A binding site that mixes opposite charges with greasy patches poses an awkward chemical problem. Charged groups give up water reluctantly and need well-placed partners in return, while the nonpolar surface beside them needs a close fit. The target here, a DUF1330 domain-containing protein from Haliea sp. SAOS-164, presented such a site to an antibody Fv. All structures and effects on binding described here were predicted by computation, and none was measured.

Target sequence: MRWPPGRDWWFNNMREKCQFLTAVQSNVPYVTERYPEARMTAYVIVDNDVIDPEPYREYLRLITPTVERYGGRYLVRAGRIHLHDTDWAPGRMVVIAFDDAAAARRWVEAEDVAPIHAMRRRHAHSRLVVIEGVDVAGDEPGVEGAA

Starting Fv: VH: QVQLQQSDAELVKPGASVKISCKASGYTFDSNYLHWVKQKPEQGLEWIGYISPFFGSTKYNEKFKGKATLTADKSSSTAYMQLNSLTSEDSAVYFCKMNSRGYWGQGTTLTVSS VL: DIVMTQSQKFMSTSLGNRVSVTCKASQNVKKYVAWFQQKPGQSPKTLIYSASRRQSGVPDRFTGSGSGTDFTLTINNVQSEDLAEYFCQQLYNSPFTFGGGTKLEIK

Folding the sequences together gives this model.
């Protein structure tokens, strides 16, 4: 597993959220040209401000089995929010981990799940992003640094 | 543009049944819940029930169980409310409506008269 | 059943004034209250949902506030076209009950 070059400070922040791999040498070749693309854990992050509680509960019952079916794992599901740093006031927060961005996108874009995603958007003000995490494995710094 | 178009006014005799329609256009019919509301002159609004066309499920206000039956036809994007055993107390304007953020139909006036 | 009470059945005001229509729930409905406007001879129109969010196309002079049990619809700079009856509805738990309505007259 490789960590993007030049990102030592990221290495420590992501250990708890990523699969741990045997550390590799800190000597890093230029990362993207010569190595197989590392599979980085991806996250679907959703902020839902619920509009219609009854339809939204039904959405929750329907969407839940689809997450497992597509290889997703809930990390946060309406967890208690401990801090609002600025004027961002998130609603019902969800974080779902997938093995990689392609898996996450397959779930988000799946035709058989599309009607259920439509319920979410209809019955909540919903914001959804798919974002890559970082590698936790010991740095495979490129010989030269960043890609 | 989202619209809910209801069927025309009805004049019926006591004891009869009537079926009021609500046709949706301009949105995905399946993702919305369609609600039915009764309004009598000077008496405000009463929630009758809803239908979830995607799941086929219904929920009724207890006051209207046995009186109202809600159905939907996905292929025509139309919801229906049947009212049975009509009495003068059923004379009202009946609305279909979408969820919190939704639209209201134009209303269907029902007159039950001997 | 959750009872929604609009204690003022009638209100009268003048053009340009600010009026507030109140609605009280018999139990905590969180933010799940909508406000509707019904002009004479017309169907209701959604003004506010989730207590404070304006429906698309509703003028900024309509604002909603409150949470829990006490809710307010405020109409700033009242216009002649605001002659209507105003209803609240809770959408927290079925049966989704309405307030009794408040008729606004413009002098």

Residues are numbered sequentially along each chain, without an antibody numbering scheme. Binder residues carry HC or LC for the heavy or light chain, and unmarked residues belong to the target.

At the start, the heavy chain lay against helical residues including Pro55, Leu62, Pro115, Met119 and Arg122, with its CDR3 reaching the loop residue Asp52. The light chain covered Asp49 through Pro53 along with His125, and both chains met at Glu54. A script chose the substitutions, and each mutant was compared with the parent, meaning the best design up to that point.

The first mutant combined HC N32D, HC F54L and LC N93S, and it was superior by the score. HC Asn32 in CDR1 had hydrogen-bonded to Arg122, and aspartate turned that into a salt bridge with almost no change in shape. HC Leu54 in CDR2 rested on Pro115 as the phenylalanine had, while LC position 93 stayed at the fringe. The new charge pair was a plausible source of the gain, though it was never tested alone. This mutant became the parent.

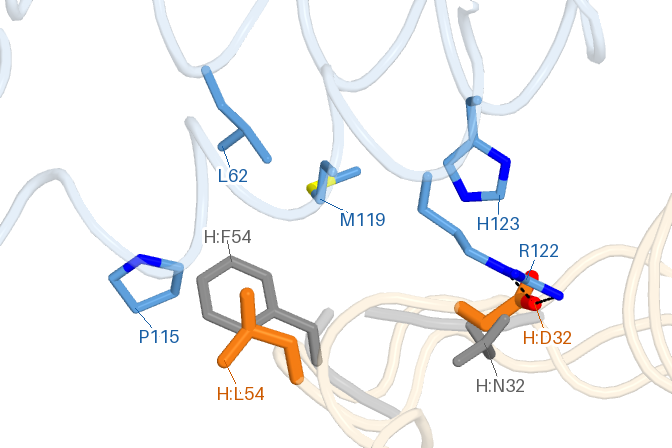
HC N32D and F54L near Leu62, Pro115, Met119, Arg122 and His123, with old side chains in gray, new ones in orange and target residues in blue. Each close-up shows one of several predicted models, with close polar atoms joined by dashes; the text follows the consensus of the predictions, so the two can differ.

HC L54D and N99H, together with LC Y32I and F96H, gave a mutant that was far inferior. It could not be placed on the target with confidence, so its contacts were unknown. In the parent, HC Leu54 had touched Pro115, HC Asn99 had met Asp52 and His123, LC Tyr32 had covered Val50, Ile51 and Pro53, and LC Phe96 had leaned on Glu54. Disturbing so much packing at once, and putting a charge beside a proline, may have been too costly.

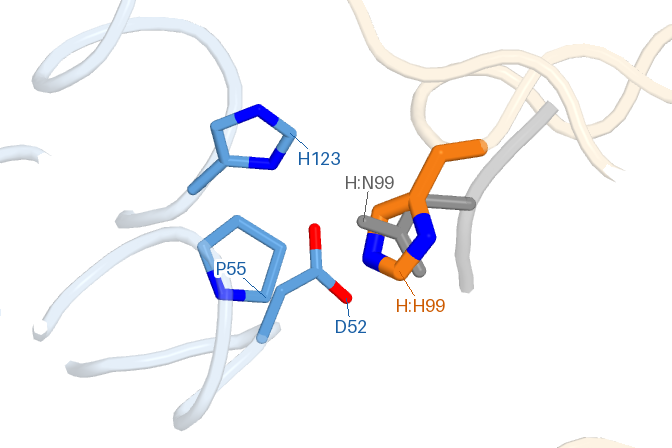
HC N99H with Asp52, Pro55 and His123.

The combination of HC S31L and Y33S with LC Y49R and F96Y also scored as far inferior. HC Leu31 added packing on Arg122, and LC Tyr96 still lay against Glu54. HC Ser33, however, traded a ring on Pro55 for a hydrogen bond to Glu54. LC Arg49, in the framework, paired with Asp52 but gave up the tyrosine's hold on Ile51 and His125. The new polar bonds apparently did not make up for the lost aromatic surfaces.

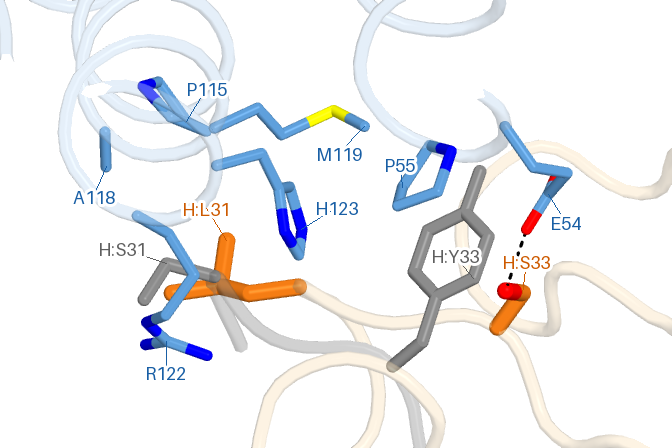
HC S31L and Y33S among target residues including Glu54, Pro55, Ala118 and Arg122.

HC L34M on its own was about level with the parent. Neither side chain at this CDR1 position made steady contact with the target, and small shifts in its neighbors' packing brought no net benefit. The leucine stayed.

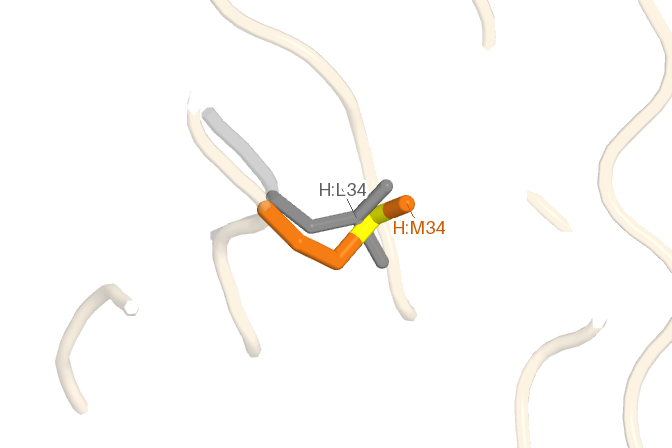
HC L34M, with no target residue near enough to be drawn.

With HC S31D, L54F and R101Y, the design was far inferior by the score. HC Asp31 formed a salt bridge with Arg122, but the serine's contacts with Ala118 and His123 disappeared. HC Phe54 still sat on Pro115. In CDR3, HC Arg101 had donated hydrogen bonds to the backbone of Arg121 and Arg122, whereas tyrosine only grazed Arg122. An arginine beside another arginine can look like a flaw, yet its bonds to the backbone may have outweighed the repulsion.

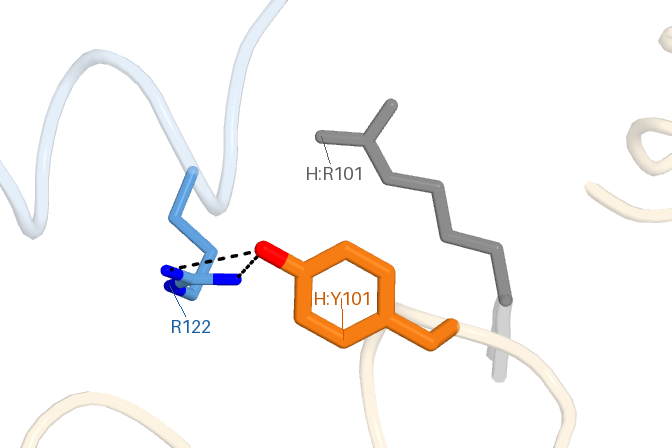
HC R101Y beside Arg122, with the old binder laid onto the new pose.

LC K30N made essentially no difference to the score. This CDR1 position had no stable contact with the target as either lysine or asparagine, and the parent was kept.

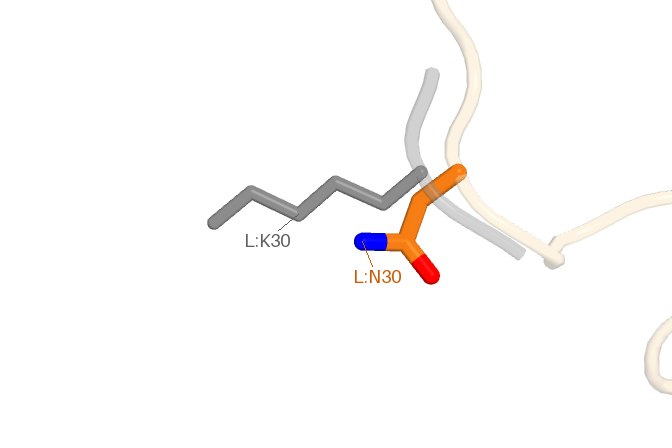
LC K30N, with no target residue close enough to show.

A mutant carrying HC S31R and N99G plus LC Y49G and S94D proved far inferior. No reliable model of the complex emerged, so only the old contacts offered clues. The glycines removed side chains that had packed on Asp52 and His123, and on Ile51 and His125. The other substitutions risked repulsion, placing arginine near Arg122 and aspartate where LC Ser94 had hydrogen-bonded to Glu54.

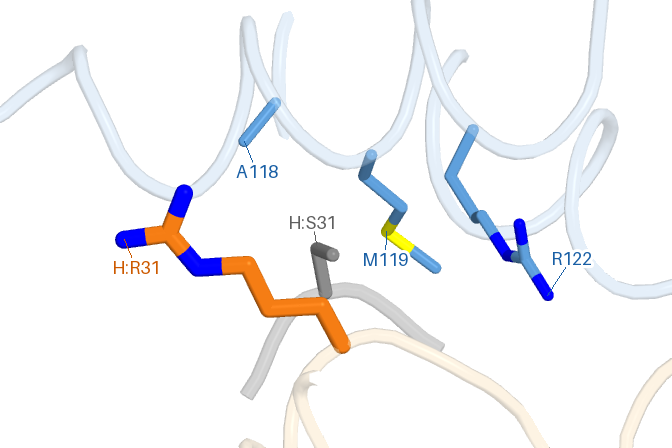
HC S31R with Ala118, Met119 and Arg122.

HC G102Q with LC R53Y and S93K was likewise far inferior to the parent. In CDR2, LC Tyr53 packed on Ile51 and His125 but offered Asp49 only a hydrogen bond in place of the arginine's salt bridge. HC Gln102 merely brushed Asp52, and LC Lys93 found no steady partner. Elsewhere, HC Asp32 lost its salt bridge to Arg122 and HC Ser100 its backbone hydrogen bond to Asp52, suggesting a disturbance that spread beyond the substituted sites.

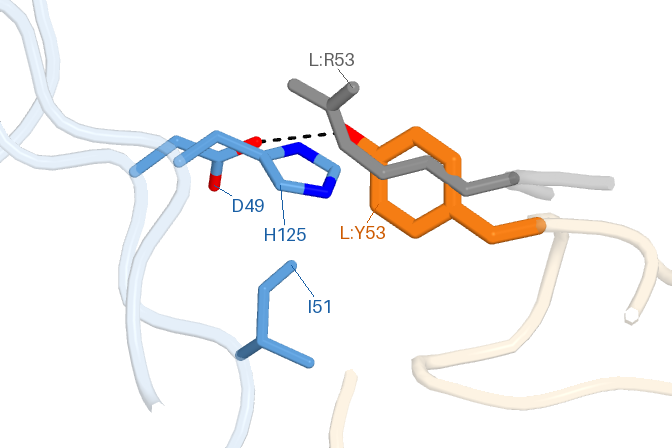
LC R53Y with Asp49, Ile51 and His125.

Taken alone, HC G102F was inferior by the score. The ring made hardly more contact with Arg122 than the glycine had, while its CDR3 neighbors lost backbone hydrogen bonds, from HC Ser100 to Asp52 and from HC Arg101 to Arg122. Since the bond to Asp52 had also vanished in the glutamine mutant, glycine probably let this loop adopt a shape that larger residues hindered.

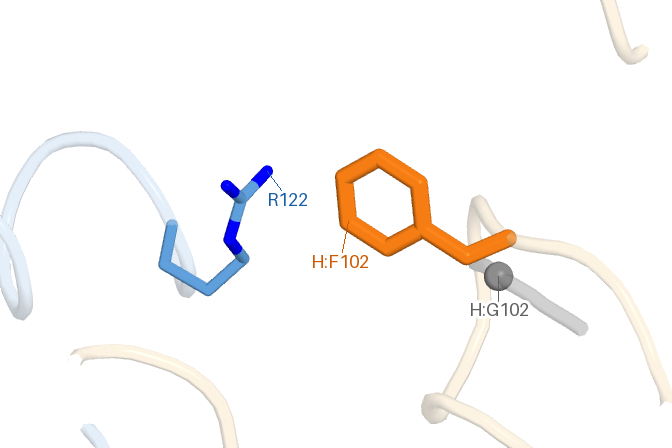
HC G102F next to Arg122.

LC S50Y produced an inferior design. The CDR2 serine had scarcely reached Val50 and Ile51, whereas tyrosine packed on Asp49 and Ile51 and hydrogen-bonded to Asp49. But LC Lys31 lost its salt bridge to that same aspartate, and the backbone bond from HC Ser100 to Asp52 went too. Filling this space seemed to displace better interactions than it created.

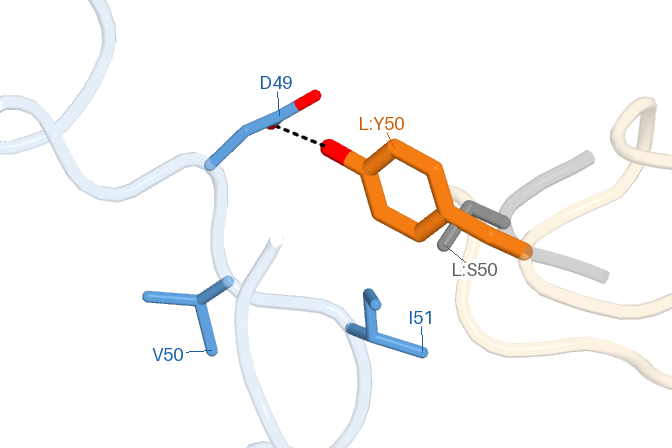
LC S50Y with Asp49, Val50 and Ile51.

The single substitution HC F55A was superior by the score. The CDR2 phenylalanine had packed on Leu62, and the alanine touched Glu58 instead. Next door, HC Leu54 now reached Leu62, Ile116 and Met119 in addition to Pro115. The bulky ring had probably kept the leucine from settling into this hydrophobic patch. The mutant became the new parent.

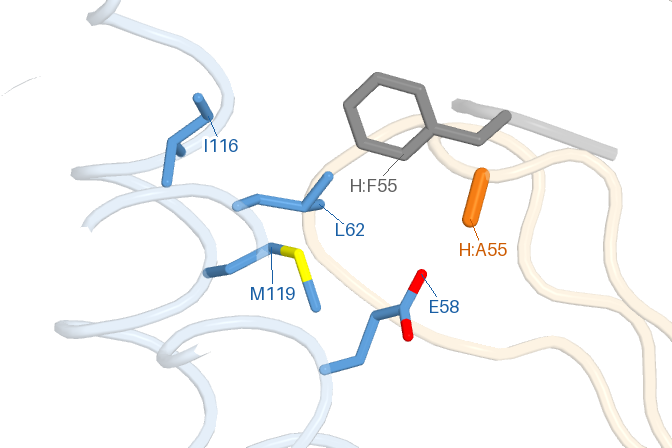
HC F55A with Glu58, Leu62, Ile116 and Met119.

HC S31A scored about the same as that parent. Alanine kept the packing on Ala118 and added a touch on Met119, and the hydrogen bond to His123 survived because it came from the backbone. The serine hydroxyl therefore seemed dispensable, but the parent was not replaced.

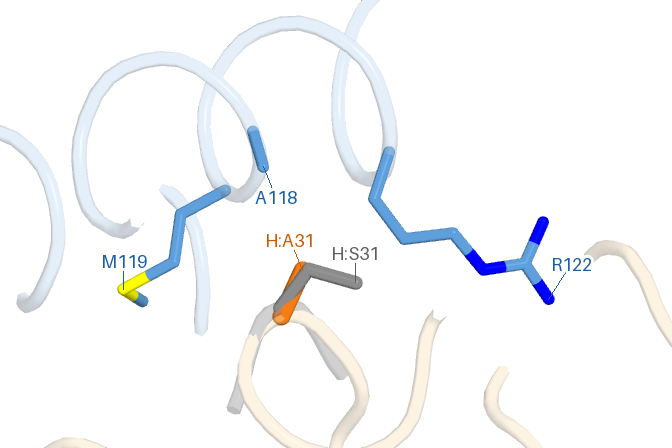
HC S31A with Ala118, Met119 and Arg122.

HC S31A and LC K30N then returned alongside HC Y33F and N99S, and this mutant was superior. HC Ala31 made the same contacts as serine, and LC Asn30 stayed clear of the target. HC Phe33 packed on Pro55 and Glu58 just as tyrosine had. HC Ser99 still touched Asp52 but gave up a hydrogen bond to it, along with packing on His123. The earlier neutral results pointed toward HC positions 33 and 99, although the contacts did not explain the gain. All four substitutions passed into the new parent.

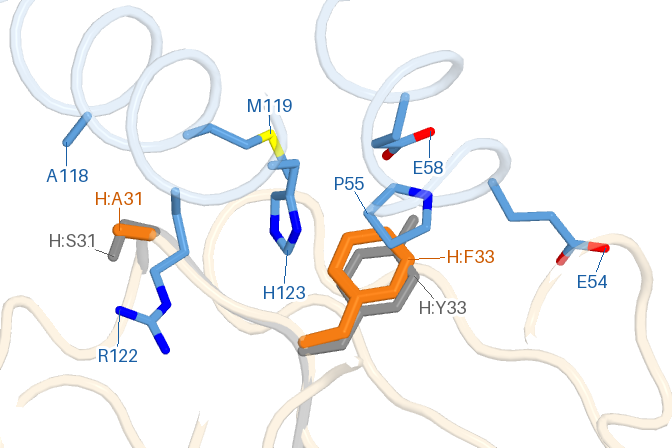
HC Y33F and S31A among target residues including Pro55, Glu58, Ala118 and His123.

HC D30S and A31T, joined by LC Y49L and R53L, were inferior by the score. HC position 30 lost only a glancing contact with Pro115. HC Thr31 gained a hydrogen bond to Arg122, while HC Asp32 lost its salt bridge there. LC Leu49 no longer held Ile51 or His125, and LC Leu53 packed on both but could not pair with Asp49. The forfeited polar contacts were a likely cost.

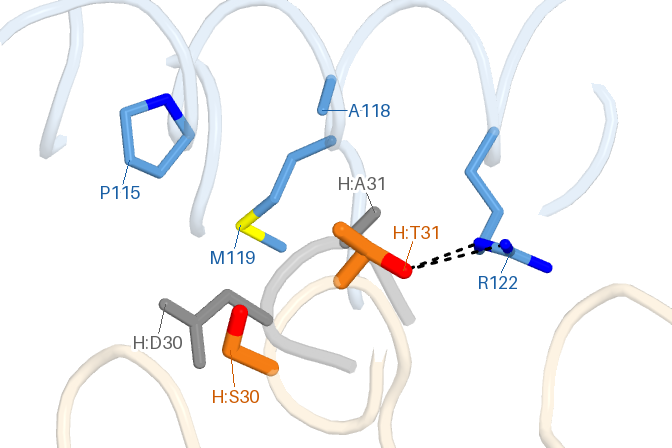
HC A31T and D30S with Pro115, Ala118, Met119 and Arg122.

A mutant with HC M98L, LC R53Y and LC F96R came out inferior. HC position 98 remained only marginally in touch with Arg122, and LC Tyr53 again reduced the Asp49 salt bridge to a hydrogen bond. LC Arg96 formed a salt bridge with Glu54, but HC Tyr50 lost both its hydrogen bond and its packing there. Glu54 already had HC Lys59 as a charged partner, so another may have added little.

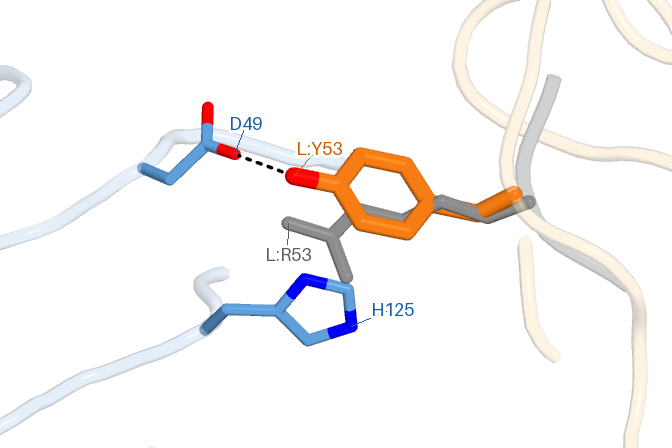
LC R53Y with Asp49 and His125.

The best design overall thus carried HC S31A, N32D, Y33F, F54L, F55A and N99S with LC K30N and N93S. It was far superior to the start by the score, and its interface was predicted with confidence.

Final Fv: VH: QVQLQQSDAELVKPGASVKISCKASGYTFDADFLHWVKQKPEQGLEWIGYISPLAGSTKYNEKFKGKATLTADKSSSTAYMQLNSLTSEDSAVYFCKMSSRGYWGQGTTLTVSS VL: DIVMTQSQKFMSTSLGNRVSVTCKASQNVNKYVAWFQQKPGQSPKTLIYSASRRQSGVPDRFTGSGSGTDFTLTINNVQSEDLAEYFCQQLYSSPFTFGGGTKLEIK

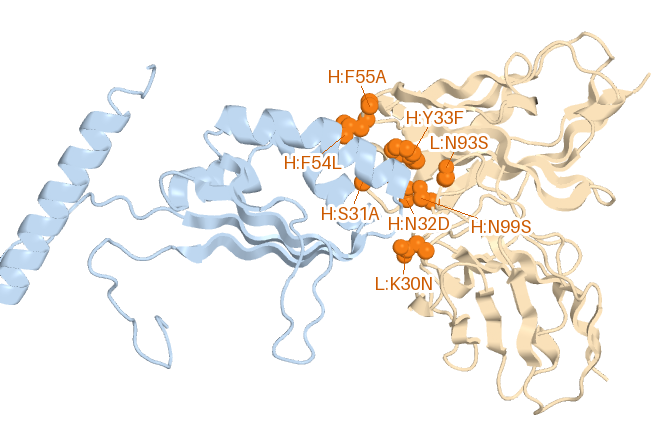
The whole final complex, with the target in pale blue, the binder in pale orange and side chains that differ from the start as orange spheres.

For this target, the predictions favored a specific partner for each key charged residue: HC Asp32 for Arg122, LC Lys31 and Arg53 for Asp49, and HC Lys59 for Glu54, supported by hydrogen bonds from HC Tyr50 and LC Ser94. In the heavy-chain CDR3, they favored Ser100 bonding to Asp52, Arg101 bonding to the target backbone, and glycine at position 102.

On the nonpolar surfaces, the models favored HC Leu54 in the patch formed by Leu62, Pro115, Ile116 and Met119, with a small neighbor at HC position 55. The best design also kept aromatic rings at HC 33 over Pro55, LC 32 over Val50 to Pro53, LC 49 over Ile51 and His125, and LC 96 against Glu54, with small side chains at HC 31 and 99. Most of these preferences came from combined substitutions or from residues left unchanged, so they remained tentative. The clearest thing the predictions argued against was bulk at HC 55, HC 102 and LC 50, where a large ring appeared to cost its neighbors more than it contributed.